Interviewer: The target is a YkgJ family cysteine cluster protein, or possibly one domain of it, from a Candidatus Bathyarchaeota archaeon: MFRCIKCGRCCENTEMILLREDIERIASLGFNAEEFIVYSKGFYRLKNVDGRCVFLNPKTRLCSIYDWRPKGCRLYPIIYVIGSYFEEITVDNNCPQAHTIDDNDIRSASPQITDLVFNILREKVMYYKELGRRPKAPG

The starting design is a 68-residue minibinder: GPPYEEHLLFVLFVKDEDSKKKAEQLAEDIKKENPGSDLYPEVKKLPDSYGLYVFDNKEVAEKVKKEN

Co-folded model of the target and the binder:
Amino acid sequence: MFRCIKCGRCCENTEMILLREDIERIASLGFNAEEFIVYSKGFYRLKNVDGRCVFLNPKTRLCSIYDWRPKGCRLYPIIYVIGSYFEEITVDNNCPQAHTIDDNDIRSASPQITDLVFNILREKVMYYKELGRRPKAPG
Amino acid sequence: GPPYEEHLLFVLFVKDEDSKKKAEQLAEDIKKENPGSDLYPEVKKLPDSYGLYVFDNKEVAEKVKKEN
Repeated sequence: MFRCIKCGRCCENTEMILLREDIERIASLGFNAEEFIVYSKGFYRLKNVDGRCVFLNPKTRLCSIYDWRPKGCRLYPIIYVIGSYFEEITVDNNCPQAHTIDDNDIRSASPQITDLVFNILREKVMYYKELGRRPKAPG
Repeated sequence: GPPYEEHLLFVLFVKDEDSKKKAEQLAEDIKKENPGSDLYPEVKKLPDSYGLYVFDNKEVAEKVKKEN
């Protein structure tokens, strides 16, 4: 059974994609979009500063918004690699606790990962619809 | 290599019937909600799965559709 030890490893060079709901939740804490969002590789993602997620405290290695994390961060280390192949749901071995993921953890997370991926793709379609024009950088 | 790689914006692979239906519904939503957009979704049958491919080029998407 997986248990996060809050080591901060997953926050190094994060590529975590943000849903609009993630952005709104984090913004409601008082952050401006430019503080935590970057557009990269076709998606809006968490921003890194000096190779670490902007929300990772470098001294404590704790996430300053742990209870308000993006949905993908709450499901980590169970992930889906968008644009990848038949290994759709996998475990990220960069997590030092990845070896504690069992089949029940995967079965429990699978519906949530699937919904996350469909929401990410649906939002990408919505961004094209809203833009009918050209993309704008946040901020 | 296949020319559609240059125009492939994303792909999603699914294995069960419920996820296949969600992929087909998303493809329909893309077409219906974006009639003037450069988004061309195709759901392709694969040996053990289905792939939802979203292209930014109509001609490429039509080639993939004909291969099904």

Where do they meet?

Designer: Along a target helix bearing Phe118, Leu121, Arg122, Val125 and Lys129, and a target loop bearing Tyr80 and Tyr85. The binder mainly uses its first strand and first helix. All structures and binding effects here are computed, with nothing measured. Each candidate carries binder substitutions and is compared with the baseline, the best design so far.

Interviewer: What happens with F13L in the strand and D29E in the helix?

Designer: The pair is predicted to be tolerated, and the baseline stays. Leu13 trades the target's Tyr85 for Phe86 and Glu87, keeping its backbone hydrogen bond to Tyr80. Glu29, longer but still acidic, preserves the salt bridge to the target's Arg122.

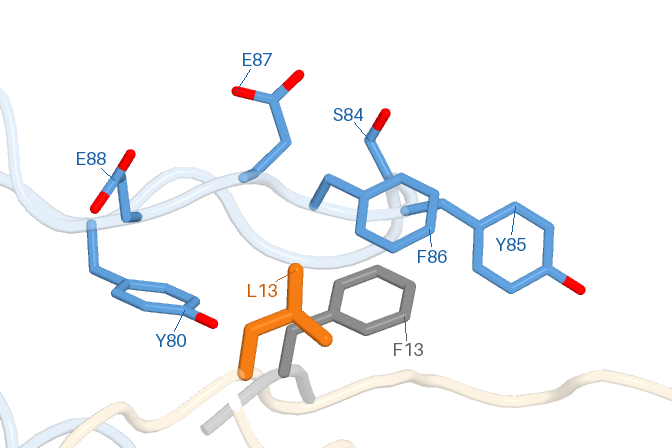
F13L near Tyr80, Tyr85, Phe86 and Glu87, with the old side chain gray, the new one orange and target residues blue. These views use one predicted model apiece and draw its polar contacts as dashes; the discussion ignores those that don't recur across predictions.

Interviewer: And K22L with E33K, both in the helix?

Designer: Predicted binding is about the same, so neither is kept. Leu22 still lies against the target's Phe118 but cannot form lysine's salt bridge to Asp115. Position 33 goes from grazing the target's Lys129 to resting on Met126. These changes may be minor, or may cancel.

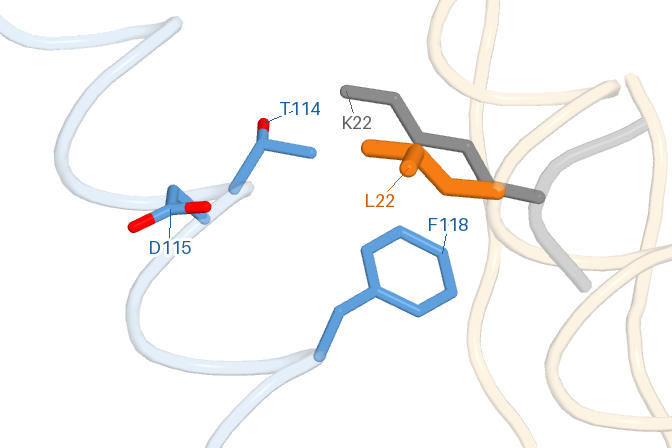
K22L beside target Asp115 and Phe118.

Interviewer: What about A23V and I30D in that helix?

Designer: They are predicted to be harmful, with no reliable placement for the binder. In the baseline, Ala23 touches the target's Phe118 and Ile30 its Val125. Valine might crowd the first spot, and aspartate puts charge against a hydrophobic surface at the second. Either could be responsible.

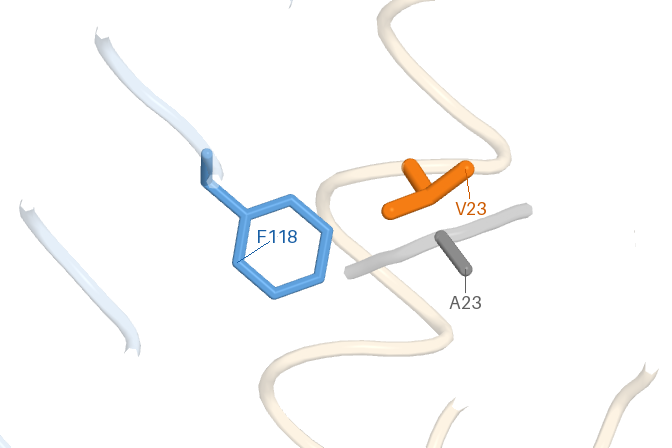
A23V laid onto the earlier pose, near target Phe118.

Interviewer: How does V14E, in the strand, fare?

Designer: It is expected to be a weaker binder, and its position is uncertain. Val14 only brushes the target's Phe118, so lost contact explains little. Perhaps the charge is unwelcome there, or the strand misses valine's preference for an extended backbone.

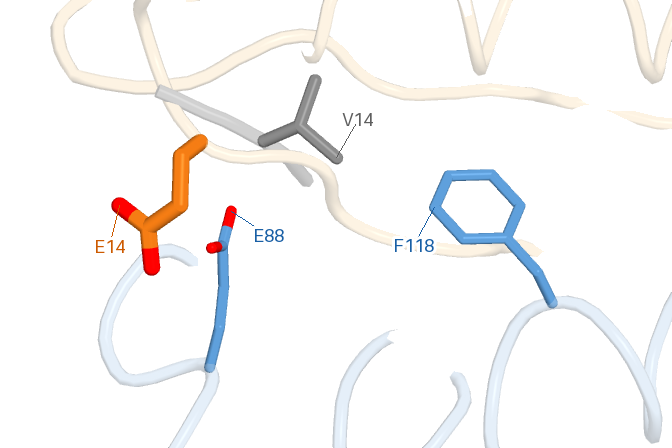
V14E overlaid on the earlier pose, with target Glu88 and Phe118.

Interviewer: Suppose F10D, I30D and N34E come together?

Designer: They are predicted to destabilize the complex, and no clear arrangement emerges. The original residues meet the target's Leu121, Val125 and Lys129, respectively. Replacing two hydrophobic contacts with acids is a plausible cause, though the three effects cannot be separated.

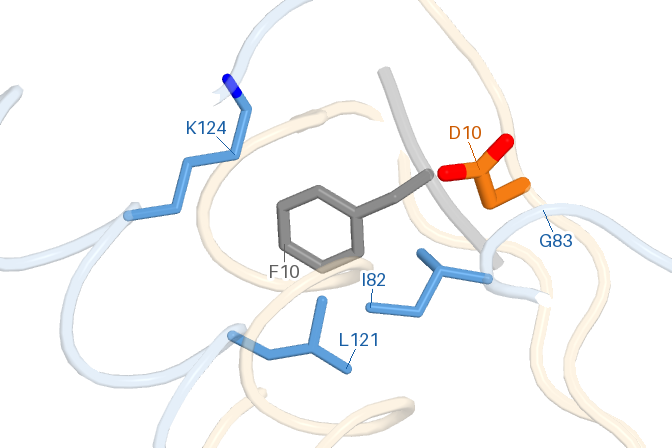
F10D placed on the earlier pose, near target Leu121 and Lys124.

Interviewer: What does N34Y do, in the loop after the helix?

Designer: Predicted binding is much stronger, and this becomes the baseline. Asn34 meets only the target's Lys129, while tyrosine's broad ring also covers Val125. The binder shifts too: Leu9 reaches the target's Lys124, Leu12 leaves Tyr80 and Val117 for Phe86, and Phe13 moves its backbone hydrogen bond from Tyr80 to Phe86's backbone. Both the added packing and the repositioning may contribute.

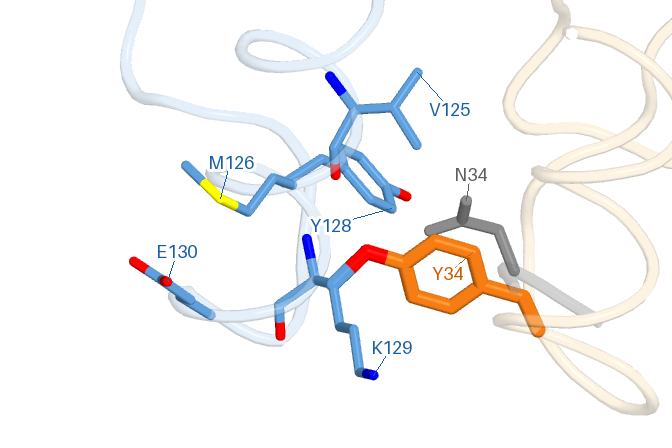
N34Y among target Val125, Met126 and Lys129.

Interviewer: And K15M, just beyond the strand?

Designer: It is predicted to be very damaging, leaving no dependable binding geometry. Lys15 lies against the target's Tyr85, and its backbone hydrogen-bonds to Glu87. Methionine is similarly long but neutral, which suggests that positive charge matters beside this acidic residue.

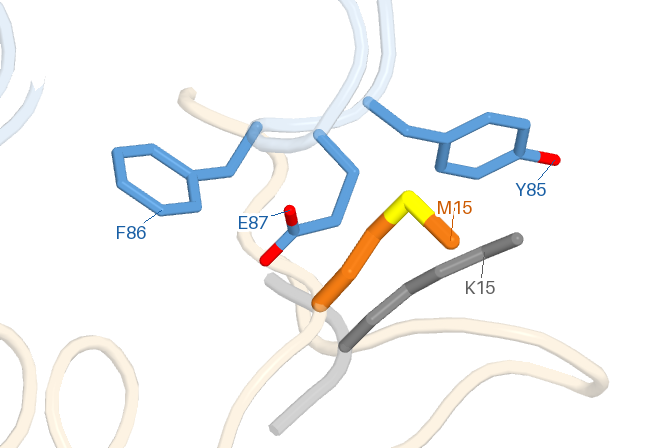
K15M next to target Tyr85, Phe86 and Glu87.

Interviewer: What about L9I with F13Y in the strand?

Designer: They are predicted to be advantageous, and both join the baseline. Ile9 keeps the target's Tyr128 but loses Lys124. Tyr13, like phenylalanine, rests on the target's Tyr85 and pairs with Phe86's backbone. The contacts don't explain the gain, although isoleucine's branched side chain generally suits strands.

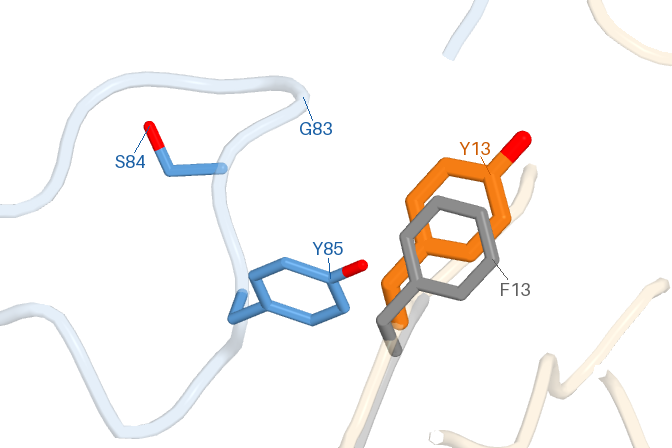
F13Y alongside target Gly83, Ser84 and Tyr85.

Interviewer: How about Y13S with S49T, in the third strand?

Designer: That candidate is expected to be a much weaker binder, with no trustworthy placement. Both original residues touch the target's Tyr85. Serine removes an aromatic surface and threonine adds a methyl group, so lost packing or crowding could be responsible.

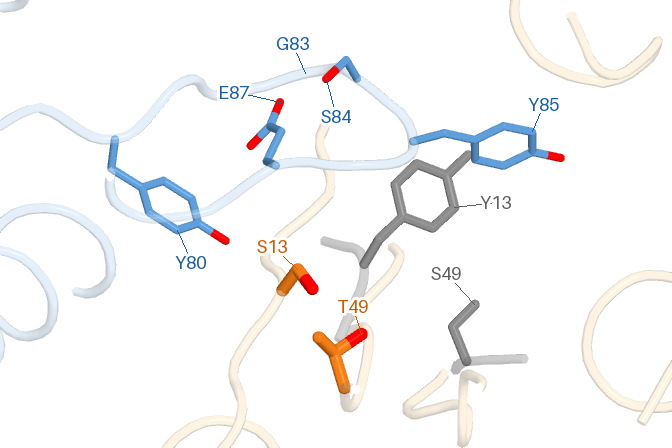
Y13S and S49T around target Tyr85 and Glu87.

Interviewer: What follows from E5I, K15I and D29E?

Designer: Together they are predicted to be very harmful, and the binder's location becomes unclear. Glu5, in the opening loop, only skims the target's Arg134 and Pro138. D29E, at the salt bridge to the target's Arg122, appeared in a tolerated pair earlier. Losing Lys15 is therefore the leading suspect.

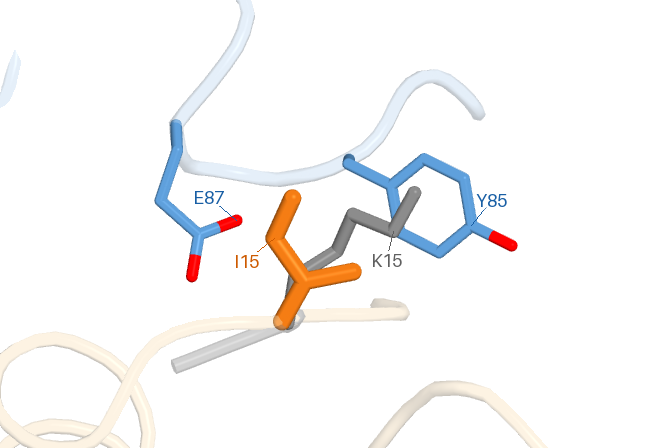
K15I superimposed on the earlier pose, near target Tyr85 and Glu87.

Interviewer: And V11E in the strand, with K15V?

Designer: Predicted binding is far weaker. Val11 grazed the target's Gly139 and Lys15 met Tyr85 and Glu87, but neither replacement holds a lasting contact. The binder's Asp16 and Ser19 also lose Glu87, and its Leu39 loses Val125, although Ala23 gains Phe118. This fits a need for lysine at 15, but Glu11 may contribute.

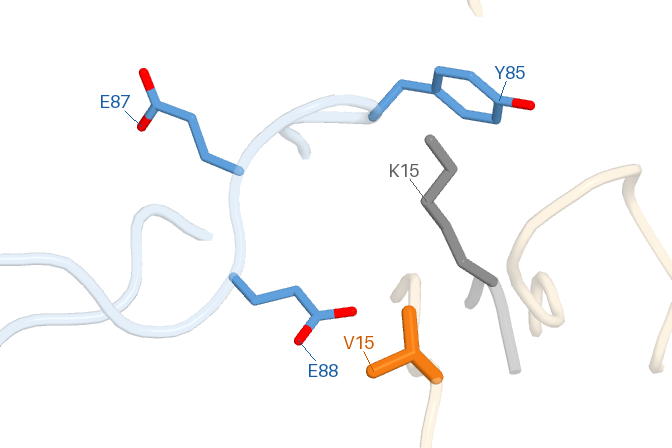
K15V near target Tyr85, Glu87 and Glu88.

Interviewer: What about the loop substitution P35K?

Designer: It is predicted to be harmless but brings no gain, so it is left out. Neither proline nor lysine consistently touches the target, which probably explains the indifference.

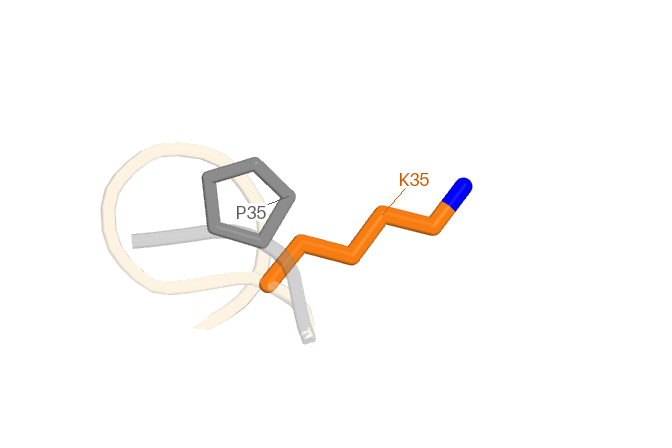
P35K, with no target residue close enough to draw.

Interviewer: And P2E, H7E and S37W, all in loops?

Designer: Predicted binding is essentially unchanged, and the baseline stands. Positions 2 and 7 lose, respectively, the target's Pro138 and a faint contact with Arg134. Bulky Trp37 keeps the target's Lys129 and adds Met126, while the binder's Tyr34 loses Lys129. The binder's Ile9 gains Val125, and its Glu33 forms a salt bridge with Arg122. Gains and losses may balance.

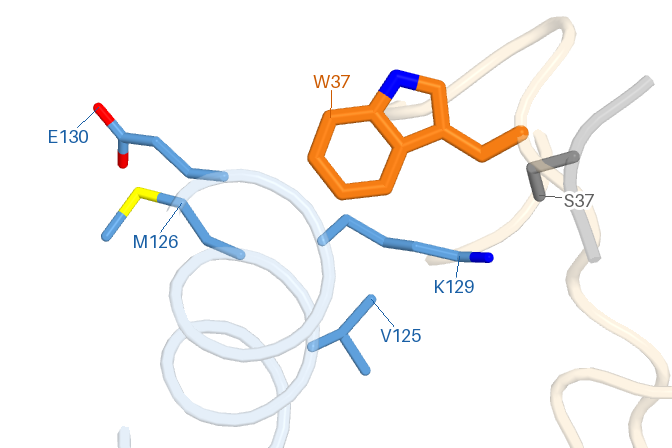
S37W beside target Met126 and Lys129.

Interviewer: How do E5F and K15I fare?

Designer: They are predicted to destabilize the complex greatly, with no settled orientation. Glu5 has only marginal contacts, whereas Lys15 engages the target's Tyr85 and Glu87. Methionine alone was enough to hurt at 15, so the missing lysine is again the likelier cause.

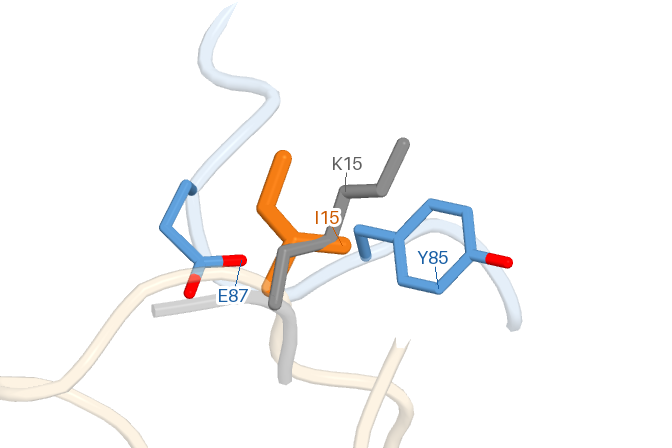
K15I set onto the earlier pose, beside target Tyr85 and Glu87.

Interviewer: What about I9D in the strand and L39T in a loop?

Designer: They are predicted to be damaging. Ile9 leaned on the target's Tyr128, and Leu39 on Val125, Tyr128 and Lys129. Their more polar replacements keep none of this. The binder shifts, its Phe10 leaving Val125 and its Leu12 and Tyr13 moving from Phe86 to Tyr80. A new salt bridge from its Glu6 to the target's Lys124 apparently cannot compensate.

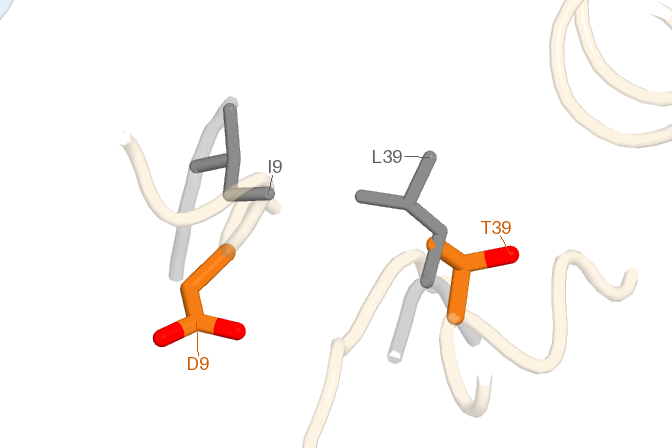
I9D and L39T, with the old binder laid onto the new pose and no target residue near enough to draw.

Interviewer: And V11K by itself?

Designer: It is expected to be a far weaker binder. Where valine scarcely met the target's Gly139, lysine touches Ser84 and hydrogen-bonds to its backbone. But the binder moves: Val14 loses the target's Phe86, and Lys15 loses Tyr85 and Glu87. The new bond seems to cost more valuable contacts.

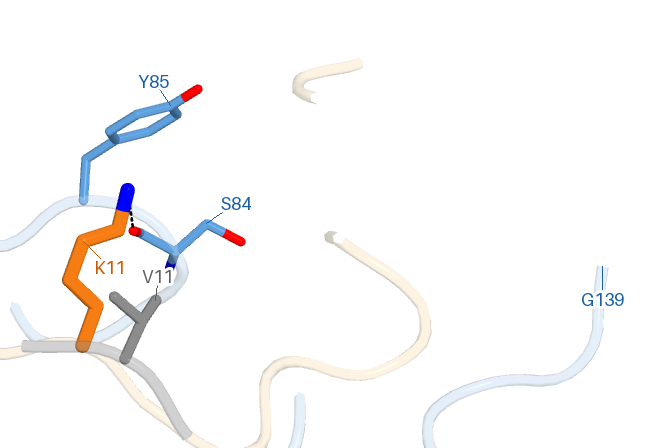
V11K near target Ser84, Tyr85 and Gly139.

Interviewer: What do the loop substitutions S37E, L39I and N57S do?

Designer: They are predicted to be helpful, and all enter the baseline. Ser37 merely touched the target's Lys129, while Glu37 adds a salt bridge. Ile39 keeps the target's Val125 and Lys129 but drops Tyr128, and position 57 stays out of steady contact. The binder's Ile9 gains Val125, and its Asp16 packs less against Glu87. The charge pairing is a plausible reason, but it isn't isolated.

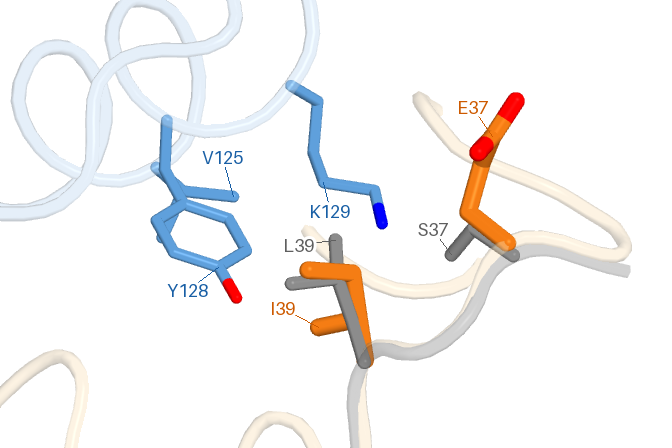
L39I and S37E near target Val125, Tyr128 and Lys129.

Interviewer: And Y34H?

Designer: It is predicted to stabilize the complex and becomes the baseline. Tyr34 by now touches the target's Val125, Met126 and Lys129, and histidine keeps the first two. The smaller ring may fit better beside the binder's Glu37, but the contacts alone don't account for the improvement.

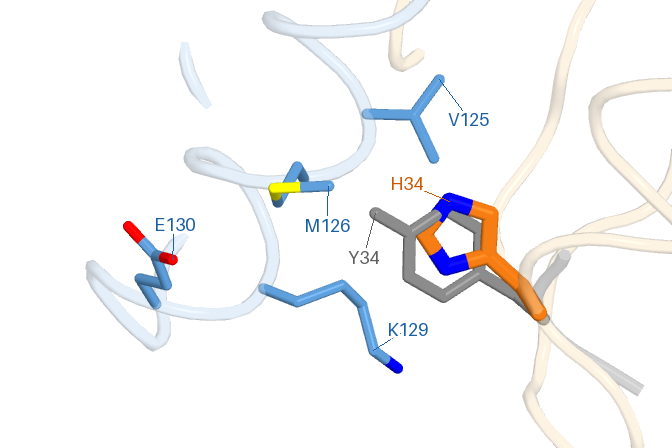
Y34H by target Val125, Met126 and Lys129.

Interviewer: What about E6M, in the opening loop?

Designer: Predicted binding is much weaker. Glu6 only just reaches the target's Arg134, and methionine makes no persistent contact. Farther away, the binder's His34, Glu37 and Asp56 lose their packing on Val125, Lys129 and Tyr128, respectively, while its Glu33 gains Met126. Lost charge attraction might matter, but the local change hardly explains so large an effect.

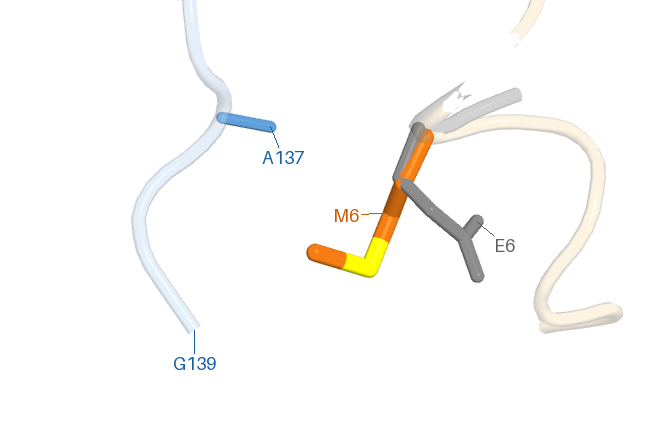
E6M near target Ala137 and Gly139, with the old binder laid onto the new pose.

Interviewer: Which design comes out best overall?

Designer: The one carrying L9I, F13Y, N34H, S37E, L39I and N57S: GPPYEEHLIFVLYVKDEDSKKKAEQLAEDIKKEHPGEDIYPEVKKLPDSYGLYVFDSKEVAEKVKKEN

Its predicted binding is far stronger than the starting design's, and its interface is modelled with confidence.

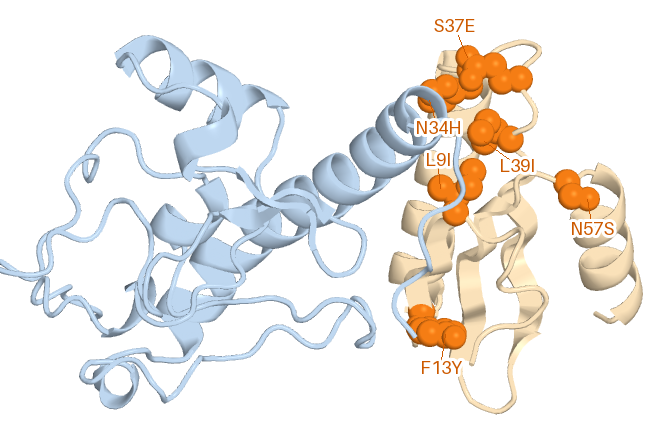
The final complex, with the target pale blue, the binder pale orange and side chains that differ from the start as orange spheres.

Interviewer: So what does this target want from a binder?

Designer: The predictions favor hydrophobic side chains at binder positions 9, 10, 12, 26, 30 and 39, covering the target helix's Phe118, Leu121, Val125 and Tyr128. They favor a ring at 34 over the target's Val125, with histidine ahead of tyrosine. Acids at 33 and 37 sit well by the target's Arg122 and Lys129, though neither is shown to be essential.

At the target's loop, they favor backbone pairing with Phe86, a sizeable residue such as tyrosine at binder position 13 against Tyr85, and lysine at 15 beside Glu87. They disfavor replacing Lys15 with a hydrophobic residue, putting charges at 11 or 14, and swapping Glu6 for methionine. Acids at 9, 10 or 30 also look risky, although that evidence comes only from combined substitutions.